# Editing a nanobody against a HicB antitoxin

The surface this nanobody covers is largely helical, with a stretch of loop and strand alongside. Aromatic and aliphatic side chains lie among several acidic ones. It belongs to our target, a HicB family antitoxin from a type II toxin-antitoxin system in Vagococcus. All structures and binding effects here are computed estimates that only experiments could confirm.

Target sequence: MKKIYPAVFSEEEAGGYYIQFPDLEGNGTQGDTLEEGLDFASDYLGIVLSDLVEHNESLPKPSNIKDISVKDDEFVTLIEVDLSEYIQDNRLSRTNTNIPVWLKTRAEKQGINFSKLLTEALMNKLEV

Starting nanobody: QVQLVETGGGLVQAGGSLRLSCAASGNNLKHAIMGWYRQAPGKQRELVAAIKYDGTTNYADSVQGRFTISRDNAKNAVYLQMNSLTPEDTAVYFCNAKHPYFGLPRIQLEYWGQGTQVTVSS

Residues are numbered sequentially along each chain, without an antibody numbering scheme. Of the binder's three recognition loops, CDR1 starts out against target Asp39, Phe40, Asp43 and Ile47, while CDR2 reaches Glu36. CDR3 stretches from the target's Asn27 to its Glu57.

## Step 1: F102I, R106I and I107T

If these three CDR3 edits are introduced, binding is predicted to weaken. The binder's Phe102 rests against target Tyr18 and Asn27 through Gln30, whereas isoleucine only grazes Asn27 and Gly28. Binder Arg106 forms salt bridges with target Asp51 and Glu57, and binder Ile107 leans on Ile47 and Asp51. Neither replacement keeps a steady contact. New contacts elsewhere apparently cannot compensate, and the starting design stays.

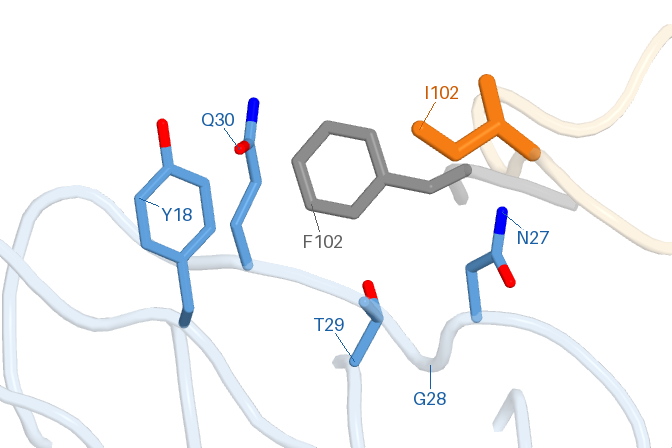
F102I near target Tyr18 and Asn27 through Gln30, with the old side chain gray, the new one orange and target residues blue. Each close-up shows one of several predicted models, with close polar atoms joined by dashes; the text goes by what most predictions agree on, which may be fewer bonds.

## Step 2: K30R and Y53L

The binder receives K30R in CDR1 and Y53L in CDR2, and the predicted outcome is an improvement. Binder Lys30 only brushes target Asp43, while Tyr53 hydrogen-bonds to target Glu36 and touches Phe40. Neither new residue holds a contact. However, binder Lys52 now forms salt bridges with target Asp32 and Glu36, which may explain the gain. This becomes the best design so far.

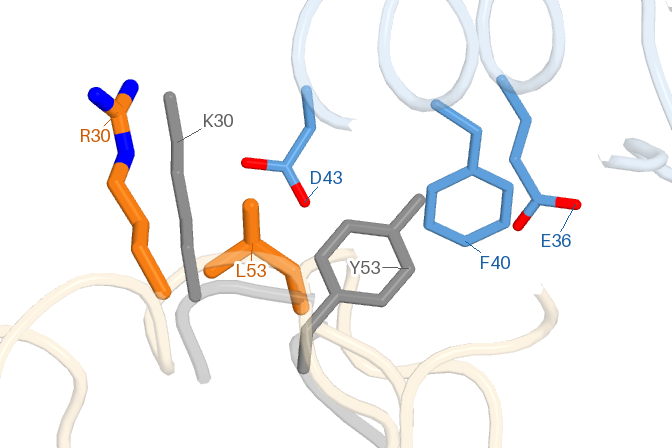
Y53L and K30R, with target Glu36, Phe40 and Asp43.

## Step 3: K52H and G103L

According to the model, K52H in CDR2 with G103L in CDR3 likely diminishes binding sharply. The variant has no reliable pose, so we can only reason from the old contacts. Histidine, mostly uncharged, is a poor substitute for lysine beside target Asp32 and Glu36. Leucine adds bulk where glycine skims target Gly26 and Asn27. Both edits are dropped.

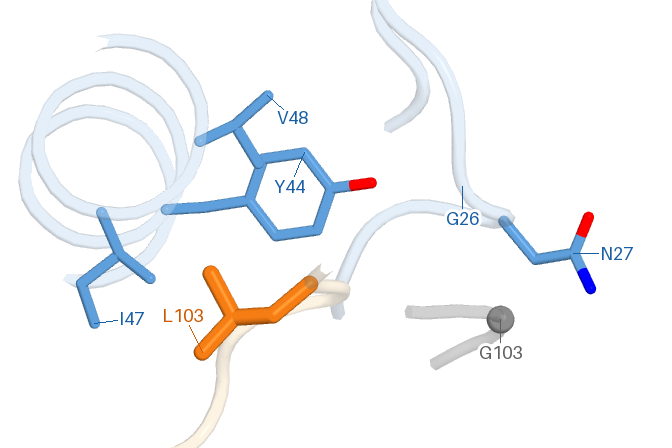
G103L laid onto the earlier design's pose, with target Gly26, Asn27, Tyr44, Ile47 and Val48.

## Step 4: R30K and T57A

With R30K in CDR1 and T57A in CDR2, binding is expected to weaken. The restored lysine just reaches target Asp43, and binder position 57 has no steady contact either way. Binder Leu104 leaves target Gly26, but an unfavorable approach between binder Asp54 and target Glu36 also disappears. The contacts do not clearly explain the decline, and the step 2 design stays.

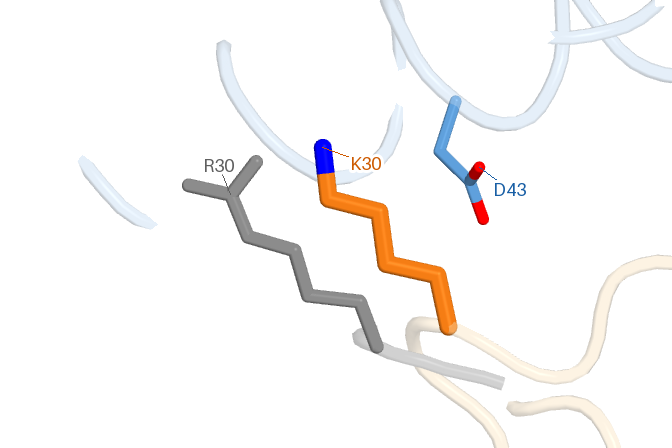
R30K beside target Asp43.

## Step 5: R30K and D54T

This time R30K comes with D54T in CDR2, and the computed outcome is an improvement. Binder position 30 makes no steady contact before or after. Asp54 places a negative charge near target Glu36, and neutral threonine removes it. Relief of that repulsion is a plausible reason, though the close approach also vanishes in step 4 without a net benefit. Both edits enter the best design so far.

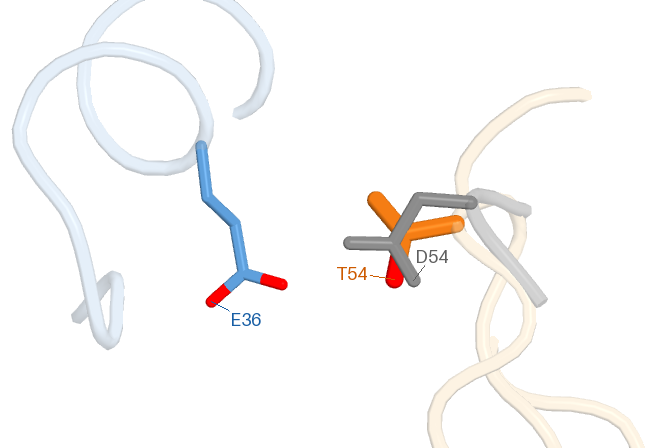
D54T beside target Glu36.

## Step 6: N28I, G103P and R106K

The model suggests that N28I in CDR1, with G103P and R106K in CDR3, greatly diminishes binding. Binder residue 28 trades target Tyr86 for Ile47. Lys106 keeps the positive charge but loses the salt bridges to target Asp51 and Glu57, perhaps lacking arginine's reach and forked tip. Proline restricts the backbone, and neighboring Phe102 loses its backbone hydrogen bond to target Asn27. None of the edits is kept.

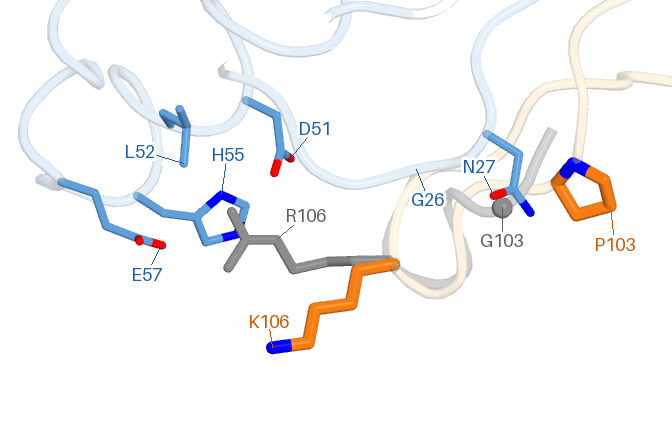
R106K and G103P, with target Gly26, Asn27, Asp51, His55 and Glu57.

## Step 7: Y101F and L104P

If Y101F and L104P go into CDR3, predicted binding weakens markedly. Binder Tyr101 nestles among target Thr29, Phe40, Tyr44 and Ile47 and hydrogen-bonds to Asp43. Phenylalanine, lacking the hydroxyl, loses that bond and the Phe40 contact. Pro104 touches target Glu25 and Gly26, giving up leucine's hydrophobic contacts with Tyr44 and Val48. Either loss could matter, and both edits are discarded.

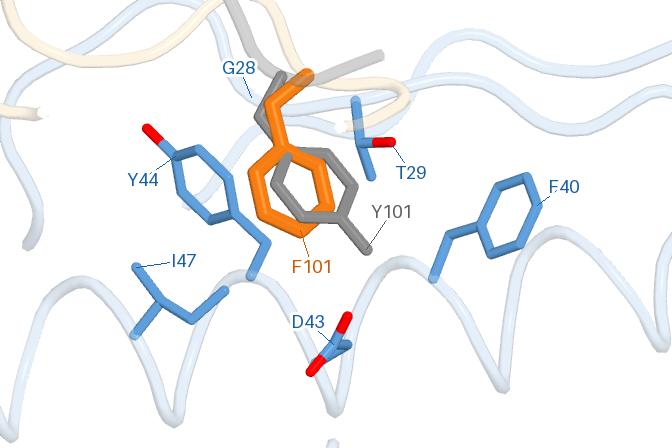
Y101F among target Thr29, Phe40, Asp43, Tyr44 and Ile47.

## Step 8: G103H and I107V

CDR3 takes G103H and I107V, and the predicted result is a steep decline. Binder His103 gains a backbone hydrogen bond to target Asn27 while Phe102 loses its own, suggesting that the loop shifts. The shorter Val107 still meets target Ile47 and Asp51 but no longer Val48. The step 5 design stays.

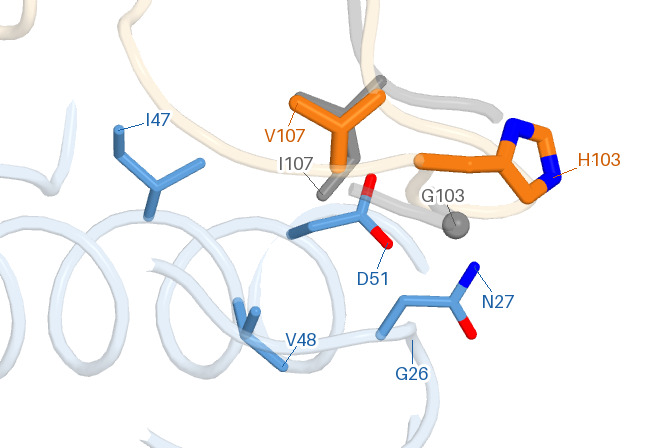
I107V and G103H, with target Gly26, Asn27, Ile47, Val48 and Asp51.

## Step 9: Y101F, R106I and I107S

By the model's estimate, these CDR3 edits likely cut binding severely. No trustworthy pose emerges. Together they remove the hydroxyl that meets target Asp43, the charge that pairs with Asp51 and Glu57, and the hydrophobic bulk against Ile47 and Val48. Their separate costs are unknown, and none is carried forward.

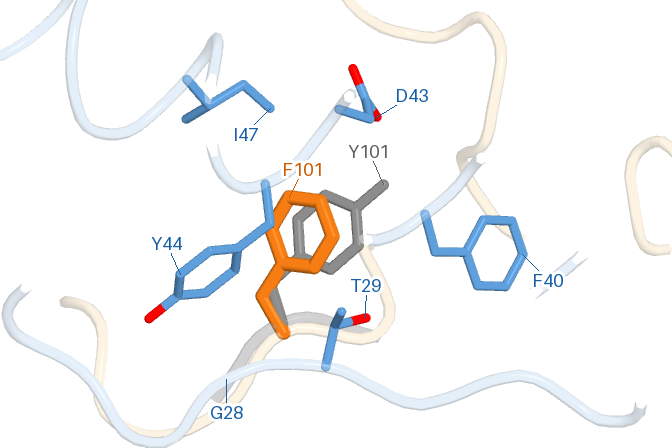
Y101F, with target Thr29, Phe40, Asp43, Tyr44 and Ile47.

## Step 10: H31R and L53Y

With H31R in CDR1 and L53Y in CDR2, binding is predicted to stay about the same. Like histidine, binder Arg31 lies against target Asp39, Phe40 and Asp43, and it adds a salt bridge to Asp39. Position 53 has no steady contact before or after. Water may blunt the value of the new charge pair. The best design so far is unchanged.

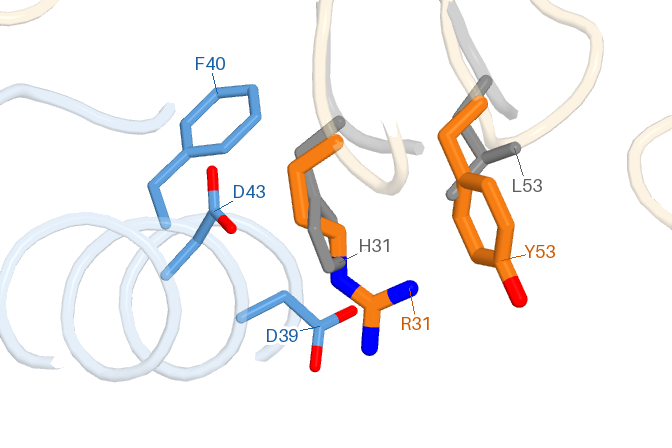
H31R and L53Y, with target Asp39, Phe40 and Asp43.

## Step 11: Y101M and I107R

Two changes are made to CDR3, Y101M and I107R, and the modelled outcome is a large decline. The pose is too uncertain to read. Methionine offers neither tyrosine's ring nor its hydroxyl for target Asp43, and arginine brings charge to a site beside hydrophobic target Ile47 and Val48. Both are plausible liabilities, and neither is kept.

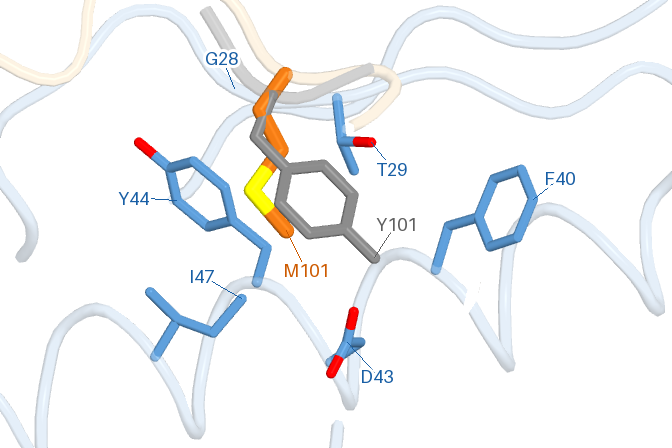
Y101M, with target Thr29, Phe40, Asp43, Tyr44 and Ile47.

## Step 12: A32M, L53Y and H99Y

From what the model says, these edits, one in each CDR, likely enhance binding. Binder His99 only skims target Asp43 and Ile47, whereas Tyr99 settles against Ile47, a suitable partner for an aromatic ring. Positions 32 and 53 have no steady contact before or after. Binder Asn28 and His31 gain hydrogen bonds to target Asp43 and Asp39, respectively. Better packing and a reseated CDR1 may both contribute, and all three edits join the best design so far.

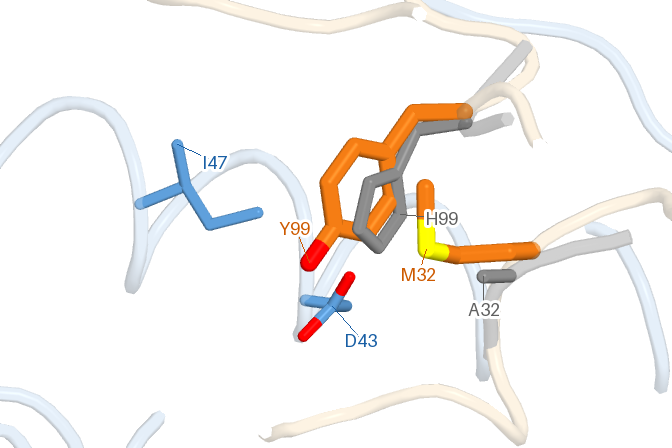
H99Y and A32M, with target Asp43 and Ile47.

## Step 13: Y101S and G103D

If CDR3 receives Y101S and G103D, binding is expected to weaken greatly. Binder Ser101 hydrogen-bonds to target Thr29 and Gln30 but abandons Phe40, Asp43, Tyr44 and Ile47. Asp103 bonds to target Asn27, while Phe102 loses its backbone bond there. The new polar contacts probably cannot replace a well-packed ring, and the edits are dropped.

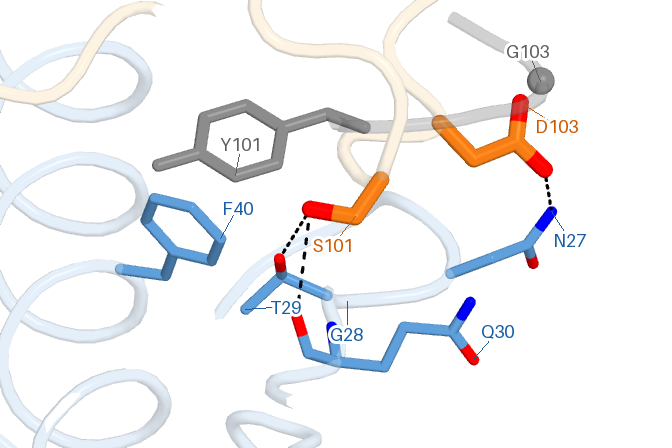
Y101S and G103D, with the old binder laid onto the new pose near target Asn27, Thr29, Gln30 and Phe40.

## Step 14: P100G and F102K

The edits are P100G and F102K in CDR3, and the predicted outcome is a sharp decline. Binder Pro100 touches target Phe40 and hydrogen-bonds through its backbone to Thr29, while flexible glycine does neither. Lys102 keeps the backbone bond to target Asn27 but loses the one to Gly28, along with the ring's packing. The loop may be less firmly seated. The step 12 design stays.

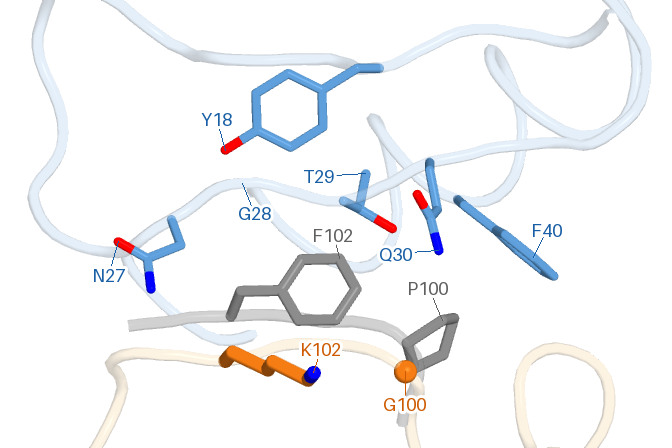
F102K and P100G, with target Tyr18, Asn27 through Gln30 and Phe40.

## Step 15: Y101F, L104I and R106Y

The model indicates that these CDR3 edits diminish binding substantially. Binder Phe101 again loses the Asp43 hydrogen bond and the Phe40 contact on the target. Ile104 keeps target Tyr44 and Val48 but leaves Gly26. Neutral Tyr106 cannot form arginine's salt bridges and has no steady contact. The lost polar interactions seem the likeliest cause, and the edits are set aside.

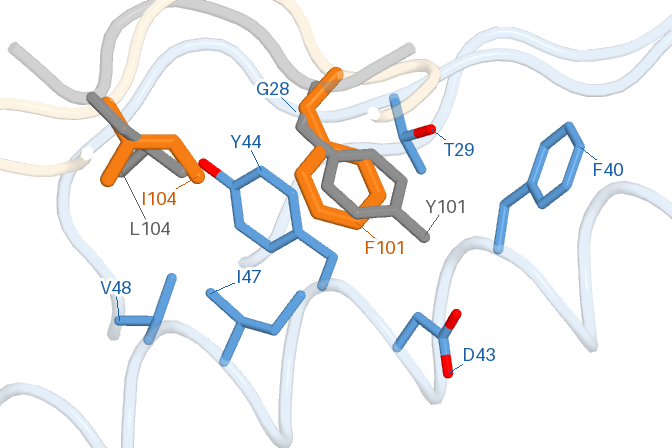
Y101F and L104I, with target Thr29, Phe40, Asp43, Tyr44, Ile47 and Val48.

## What this target wants

The best design overall comes from step 12. It differs from the start by A32M, D54T and H99Y, has a confidently modelled interface, and is predicted to bind far better.

Final nanobody: QVQLVETGGGLVQAGGSLRLSCAASGNNLKHMIMGWYRQAPGKQRELVAAIKYTGTTNYADSVQGRFTISRDNAKNAVYLQMNSLTPEDTAVYFCNAKYPYFGLPRIQLEYWGQGTQVTVSS

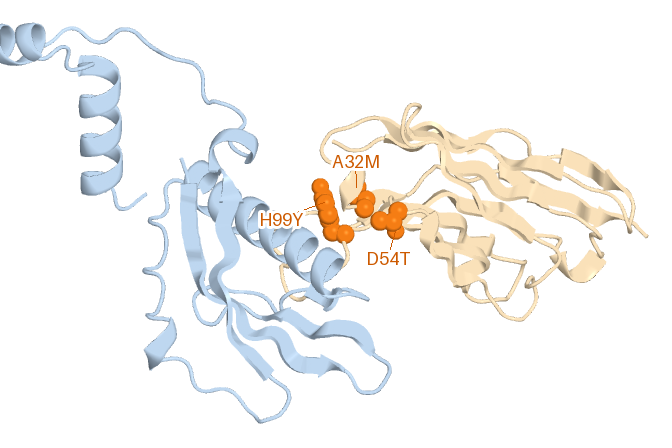
The final complex, with the target pale blue, the binder pale orange and side chains that differ from the start as orange spheres.

Because edits always come in groups, individual preferences are inferences. The predictions favor keeping the binder's CDR3 core: Pro100 against target Phe40, Tyr101 with its ring packed and its hydroxyl on Asp43, and aromatic Phe102 along Asn27 through Gln30. They also favor glycine at binder position 103, hydrophobic Leu104 and Ile107 over target Tyr44, Ile47 and Val48, and arginine at 106 for target Asp51 and Glu57.

Around that core, the favored binder has Tyr99 on target Ile47, Lys52 paired with Asp32 and Glu36, and a neutral residue at 54. Its Asn28 and His31 supply hydrogen bonds to target Asp43 and Asp39, while positions 30 and 53 appear more tolerant. The predictions argue against placing negative charge beside target Glu36, removing the binder's salt bridges, adding a side chain at 103, or stripping the rings from 101 and 102.